# A helical minibinder against a DUF3630 protein

A phenylalanine on one of the target's helices sits at the heart of this site, amid nonpolar side chains bordered by acidic residues. The target is a DUF3630 domain-containing protein from Gammaproteobacteria, and the binder has 68 residues. All structures are computed, and each outcome comes from comparing predicted interfaces, with nothing measured.

Target sequence: MSTNSYSFKINSTVAKAHKQLNIESINPNIDWDSFLSFSQWLIDIIDGHFISHDLGADLHRVSFEFEETRLVLTFEENSDSVWIELDNNADIDVLTFICQLLKSYE

Starting binder: SLEEETLAALAAAISYYSAILSALFKELEKASGKEKEKVEEKIKKAALDLIKAIVIYSYRYLKAVKAQ

Modelled complex:
């Protein structure tokens, strides 16, 4: 169980056209190095399952599973943007339910 | 089936957390000072557990209906 905690705001729109859930106003602030810890905490509070992480040039991606659906939590270094998106062929409805869960922690 | 067992387990969790929350609200009526703060924190945690169970139940139910 994680001992760290964060506050955040969820962009209130989860739409099929956007296919992602933006996580904003994360406090304490995170960066490239702390994103993994934040990711593990966030996945844990929604009862997701961490799978792996991948470090690209400007993108830090964490793969996880929520109720048997694969998703990716991404940090973009240049903008400090954080979002959750579907893995390929994932059920789009899952983002609505994850949004509901995350909003209960705002 | 496995899906029916999952939904049954989630329904049981919803019932369990609902009962816990009901008992905590009764405890809150009797609490004062620092004890009231402790009960309020327990209510917050139980409410989050209940919300989580409801959301996951709803998602799993939707998946089961769509799989038919």
């Amino acid at each position: 169980m994680s001992t760290n905690s964060y506050s955040f705001k969820i962009n209130s729109t989860v739409a099929k056209a956007h296919k992602q859930l933006n996580i904003e106003s994360i406090n304490p602030n995170i960066d490239w190095d702390s994103f993994l810890s934040f990711s593990q905490w966030l996945i844990d509070i929604i009862d997701g399952h961490f799978i792996s992480h991948d470090l690209g040039a400007d993108l830090h991606r964490v793969s996880f599973e929520f109720e048997e659906t694969r998703l990716v939590l991404t940090f973009e270094e240049n903008s400090d943007s954080v979002w959750i998106e579907l893995d390929n062929n994932a059920d789009i409805d899952v983002l609505t339910f994850i949004c509901q869960l995350l909003k209960s922690y705002e | 089936s496995l899906e029916e067992e999952t939904l049954a387990a989630l329904a049981a969790a919803i019932s369990y957390y609902s009962a816990i929350l009901s008992a905590l609200f009764k405890e809150l009526e009797k609490a004062s000072g620092k004890e009231k703060e402790k009960v309020e924190e327990k209510i917050k945690k139980a409410a989050l557990d209940l919300i989580k169970a409801i959301v996951i139940y709803s998602y799993r139910y939707l998946k089961a209906v769509k799989a038919q």

The binder lays its second helix across that phenylalanine, the target's Phe97. Every replacement below is in the binder, and each round is judged against the current lead, the best design up to that point.

## The middle and far end of the binding helix

Round 1 puts valine in place of Ile56, methionine in place of Arg60 and phenylalanine in place of Leu62. The variant ranks lower and is dropped. It cannot be placed reliably on the target, so its contacts are unknown. Methionine cannot make Arg60's salt bridges to the target's Glu67 and Glu68, a plausible cost, though the other replacements may contribute.

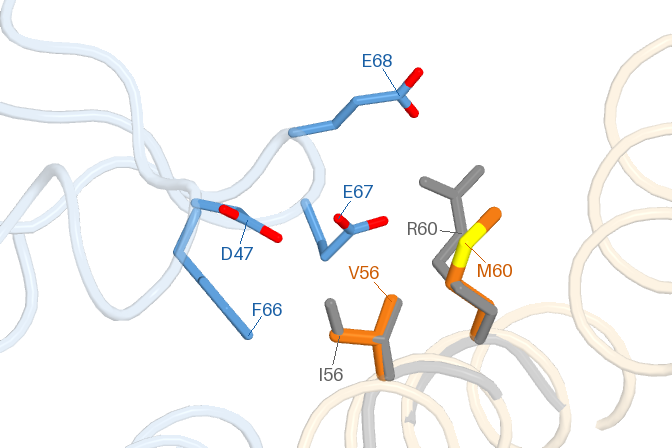
Methionine for Arg60 and valine for Ile56, overlaid on the earlier pose near the target's Asp47, Phe66, Glu67 and Glu68, with old side chains gray, new ones orange and target residues blue. These views use one predicted model apiece and draw its polar contacts as dashes; the text follows the consensus of the predictions, so the two can differ.

Round 2 tries alanine in place of Val55, valine in place of Tyr59 and proline in place of Leu62. This is a poorer predicted binder, again with no dependable pose. All the original side chains touch the target's Phe97. Shrinking them probably uncovers its ring, and proline may also distort the helix.

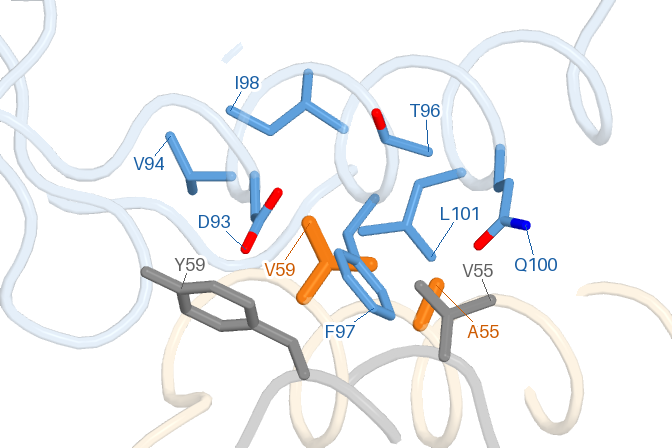
Valine for Tyr59 and alanine for Val55, overlaid on the earlier pose near the target's Val94, Phe97 and Leu101.

Round 3 combines isoleucine in place of Leu7, alanine in place of Ile56 and tyrosine in place of Leu62. It ranks about level, so the starting design stays. Tyr62 adds a hydrogen bond to the target's Asp93, while Ala56 loses touch with the target's Phe66, and position 7 makes no lasting contact. A gain and a loss may be cancelling.

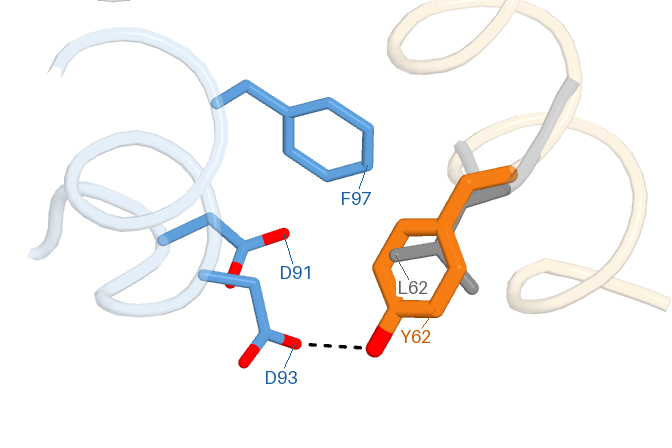
Tyrosine for Leu62 beside the target's Asp91, Asp93 and Phe97.

In round 4, leucine in place of Lys63 is expected to hurt, and the binder's position becomes uncertain. Lys63 donates a hydrogen bond to the backbone of the target's Glu67. Leucine's side chain can neither do that nor complement the loop's negative charge, which may explain the drop.

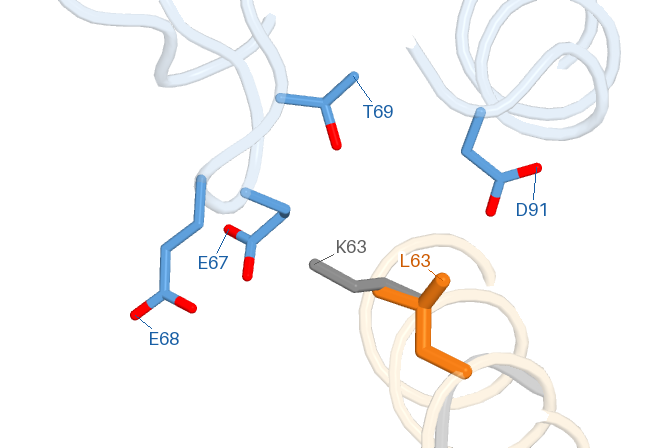
Leucine for Lys63, overlaid on the earlier pose by the target's Glu67, Glu68, Thr69 and Asp91.

With tyrosine in place of Arg60, round 5 is predicted to bind more weakly and yields no trustworthy pose. A neutral ring cannot reproduce arginine's salt bridges to the target's Glu67 and Glu68, so positive charge seems to matter here.

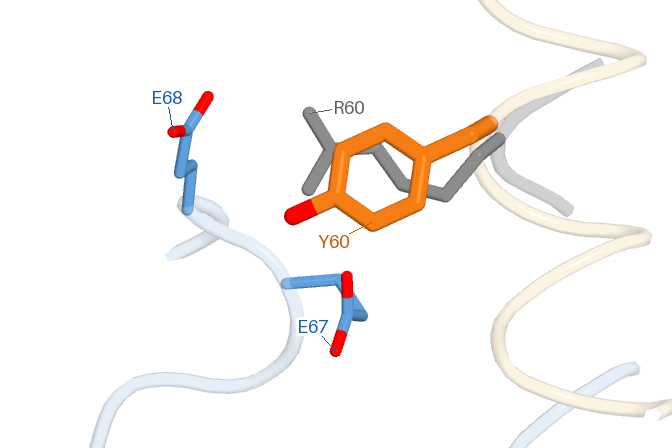
Tyrosine for Arg60, overlaid on the earlier pose next to the target's Glu67 and Glu68.

## Around the target's Phe97

Round 6 takes tyrosine in place of Leu62 on its own. It is expected to be a stronger binder and becomes the current lead. Like leucine, tyrosine rests against the target's Asp93 and Phe97, but its hydroxyl also hydrogen-bonds to Asp93. That dual character appears to outweigh small losses elsewhere, including the hydrogen bond from the binder's Tyr59 to the target's Thr69. The result suggests that the other replacements in round 3 masked a gain.

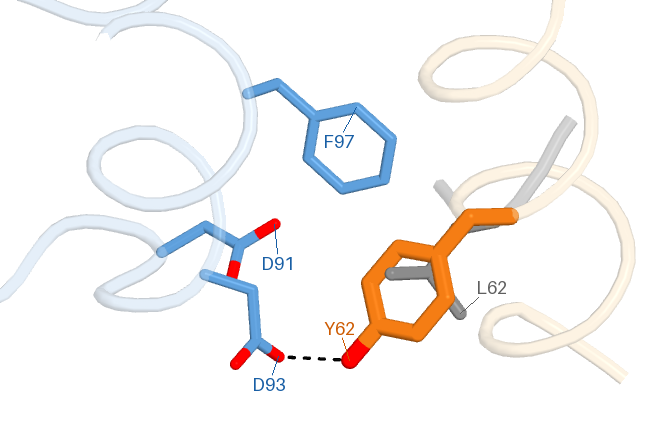
Tyrosine for Leu62 with the target's Asp91, Asp93 and Phe97.

Histidine in place of Tyr59, in round 7, ranks far lower and leaves the binding mode unresolved. Tyr59 lies against the target's Glu67, Val94 and Phe97 and hydrogen-bonds to its Asp91. The smaller, more polar histidine probably fills this space poorly and falls short of the hydroxyl's reach.

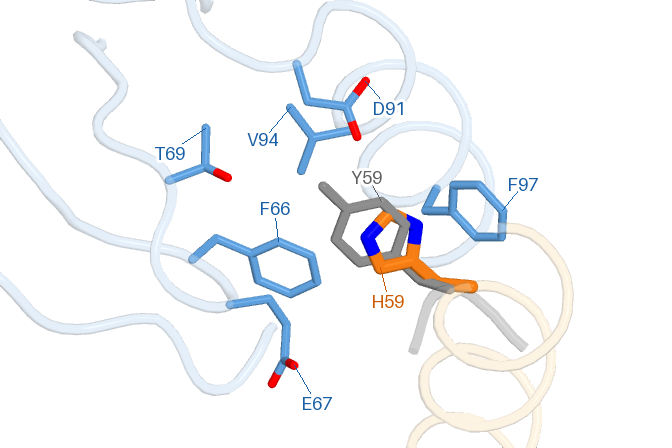
Histidine for Tyr59, overlaid on the earlier pose among the target's Phe66, Glu67, Thr69, Asp91, Val94 and Phe97.

Round 8 has phenylalanine in place of Tyr59 and is a poorer predicted binder, so tyrosine stays. The ring keeps its contacts and adds the target's Phe66, but the hydrogen bond to Asp91 disappears and the binder's Tyr62 slips off Phe97. Since the fall is smaller than with histidine, the large ring seems to do much of the work, with the hydroxyl adding to it.

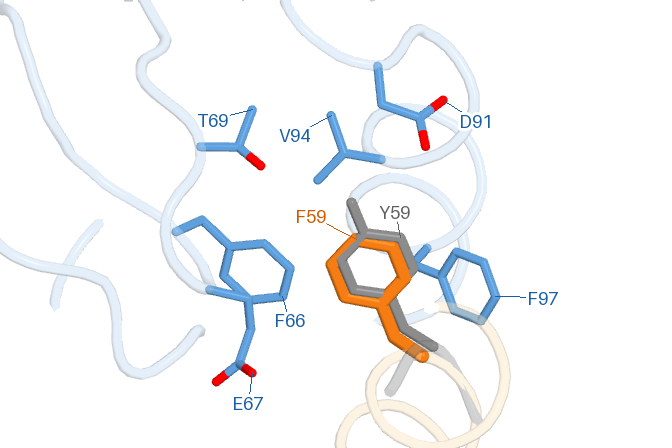
Phenylalanine for Tyr59 amid the target's Phe66, Glu67, Thr69, Asp91, Val94 and Phe97.

## Toward the target's Asp47 and Tyr105

Round 9 brings lysine in place of Ala11, lysine in place of Ile56 and glutamate in place of Tyr61. The design is predicted to bind more tightly, and all three carry forward. Where Ile56 only grazes the target's Asp47, Phe66 and Glu67, Lys56 forms salt bridges with both acids and leans on Phe66. The binder's Tyr59 also trades its hydrogen bond to Asp91 for one to the target's Thr69. Positions 11 and 61 make no lasting contact, so Lys56 is the likeliest contributor, though it is not tested alone.

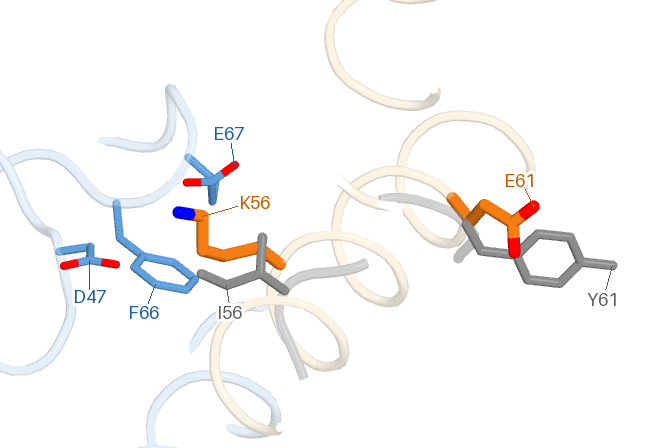
Lysine for Ile56 and glutamate for Tyr61, shown with the target's Asp47, Phe66 and Glu67.

Round 10 introduces serine in place of Ala23, phenylalanine in place of Leu48 and glutamine in place of Ser58. The set ranks higher and becomes the current lead. Leu48 touches the target's Ser104 and Tyr105, whereas Phe48 meets Leu101 and Tyr105, a more hydrophobic setting that should suit an aromatic ring. Position 58 only brushes the target's Phe97 before and after, and position 23 stays clear. The contacts point to Phe48 without isolating it.

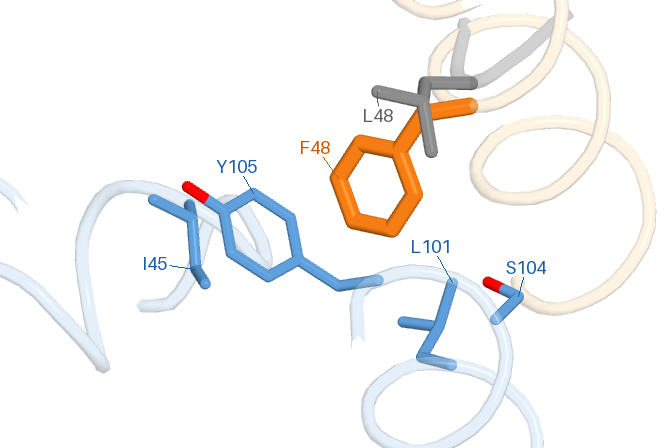
Phenylalanine for Leu48 near the target's Ile45, Leu101, Ser104 and Tyr105.

## Along the acidic rim

Round 11 uses glutamate in place of Tyr59, tyrosine in place of Lys63 and arginine in place of Lys66. It is expected to be a much weaker binder, and no reliable complex emerges. Glutamate removes the central ring and brings negative charge toward an acidic surface, while tyrosine removes the charge beside the target's Glu67. Arginine could in principle keep Lys66's salt bridges to the target's Asp91 and Asp93, but its own effect is unknown.

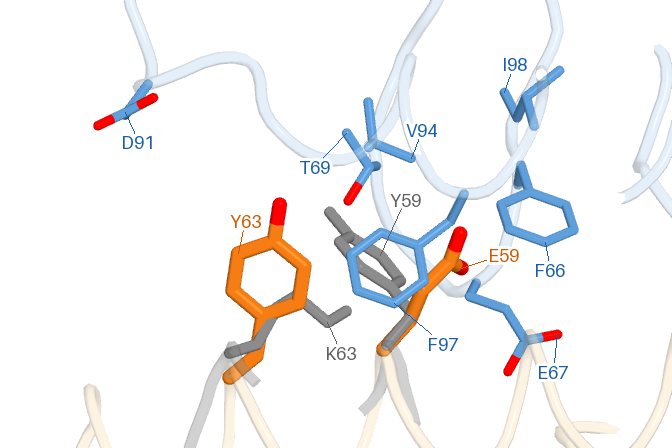
Glutamate for Tyr59 and tyrosine for Lys63, overlaid on the earlier pose by the target's Glu67, Asp91, Val94 and Phe97.

In round 12, isoleucine in place of Gln58, lysine in place of Arg60 and leucine in place of Tyr62 together rank far lower. Lys60 pairs with the target's Glu67 but not Glu68, and Leu62 gives up the hydrogen bond to its Asp93. The binder's Phe48 also leaves the target's Leu101. Ile58 now sits against Phe97 and the binder's Lys63 picks up Glu68, evidently without making up the difference. Round 6 suggests that losing Tyr62 accounts for part of the fall.

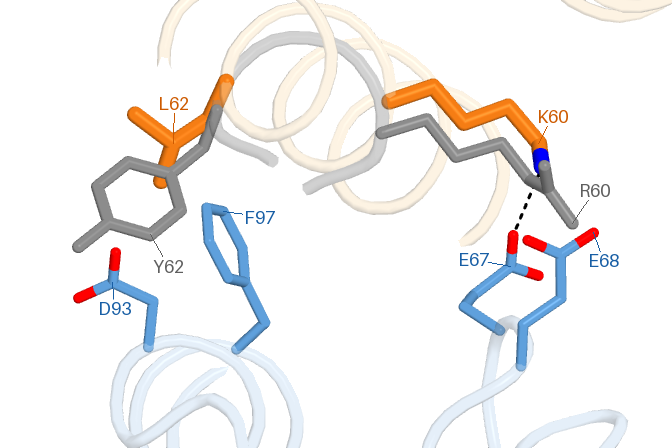
Leucine for Tyr62 and lysine for Arg60 with the target's Glu67, Glu68, Asp93 and Phe97.

## The binder's outer surface and the edges of the site

Lysine in place of Leu2, in round 13, is expected to help and joins the current lead. Neither side chain holds a contact with the target, so the contacts do not explain the gain. Added positive charge near an acidic partner is one possibility.

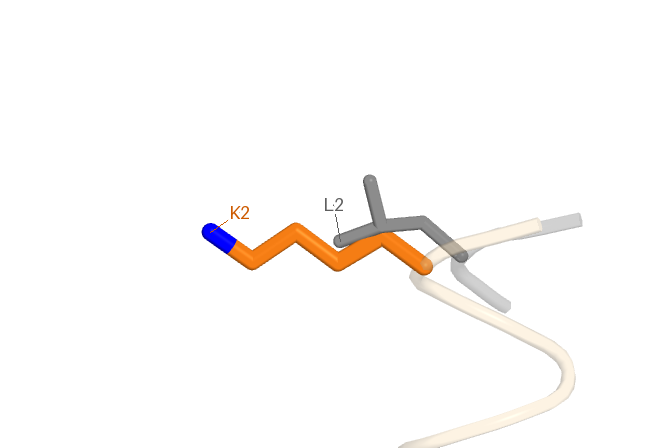
Lysine for Leu2, with no target residue close enough to draw.

Round 14 puts glutamate in place of Lys34, ranks about the same and is not kept. This position has no lasting target contact with either residue, which may be why a charge reversal passes unnoticed.

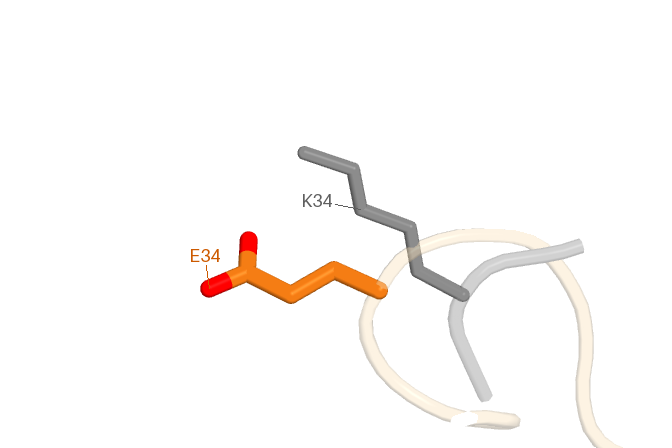
Glutamate for Lys34, with no target residue nearby.

Round 15 restores leucine in place of Phe48, serine in place of Gln58 and tyrosine in place of Glu61. The result is predicted to bind much more weakly. Leu48 shifts from the target's Leu101 back to Ser104, while the binder's Lys52 and Val55 lose the target's Ile46 and Gln100, respectively. Ser58 touches Phe97, and position 61 still makes no contact. This supports a role for Phe48, although the three effects cannot be separated.

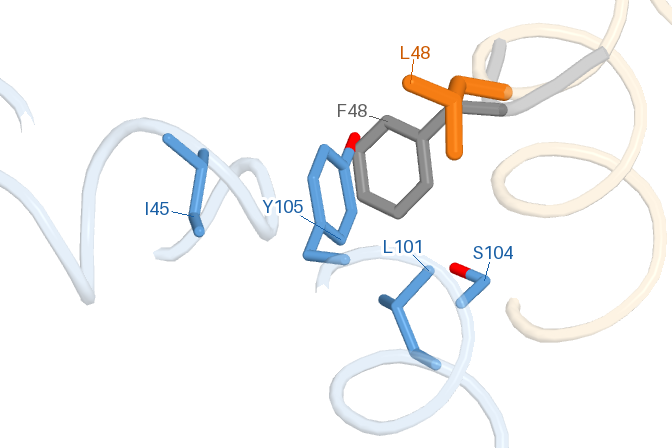
Leucine for Phe48 beside the target's Ile45, Leu101, Ser104 and Tyr105.

In round 16, threonine in place of Ser18 leaves predicted binding essentially unchanged, and the current lead stands. Both are small hydroxyl-bearing residues, and neither engages the target from this spot on the first helix.

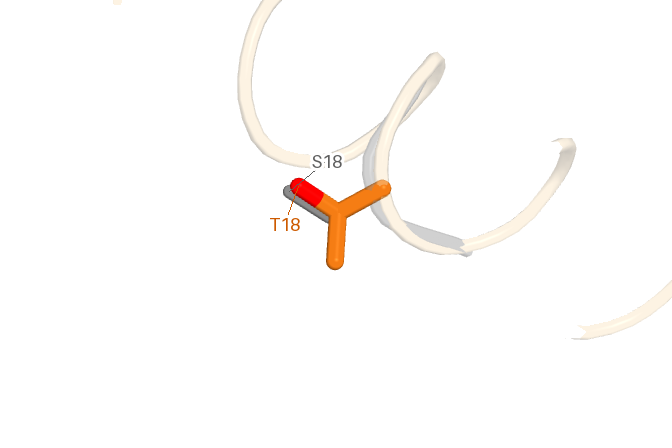
Threonine for Ser18, with no target residue in view.

## What this target wants

The best design is the one from round 13. It ranks far higher than the start, and its interface is predicted with confidence. It carries Lys2, Lys11, Ser23, Phe48, Lys56, Gln58, Glu61 and Tyr62.

Final binder: SKEEETLAALKAAISYYSAILSSLFKELEKASGKEKEKVEEKIKKAAFDLIKAIVKYQYREYKAVKAQ

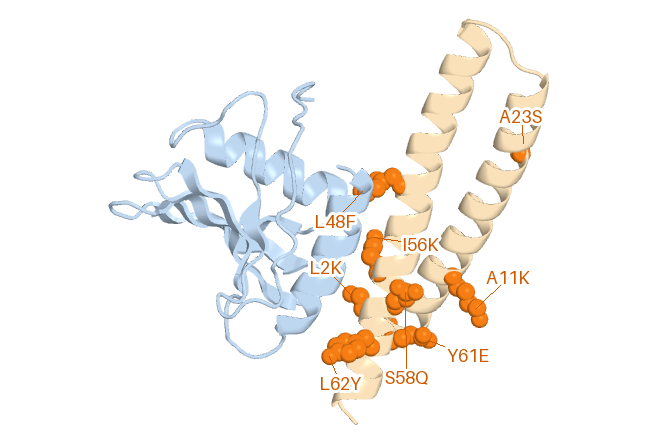
The final complex, with the target pale blue, the binder pale orange and side chains that differ from the start as orange spheres.

The predictions favor a helix with an aromatic center. The binder's Tyr59 and Tyr62 both touch the target's Phe97 and hydrogen-bond to its Thr69 and Asp93, respectively. Tyrosine ranks above phenylalanine and histidine at 59, and above leucine at 62. The binder's Val55 also covers Phe97, and its Phe48 lies against the target's Leu101 and Tyr105, though neither is tested alone.

Around that center, the predictions favor long, positively charged side chains. The binder's Arg60 bridges to the target's Glu67 and Glu68, and its Lys63 hydrogen-bonds to the Glu67 backbone. Its Lys52 and Lys56 pair with the target's Asp47, and its Lys66 with Asp93. Lys52 is never varied, and the binder's Glu3 remains close to the target's Glu68, a possible repulsion still untested.

On this evidence, designs should avoid smaller or acidic residues at 59, neutral residues at 60 or 63, and probably proline within the binding helix.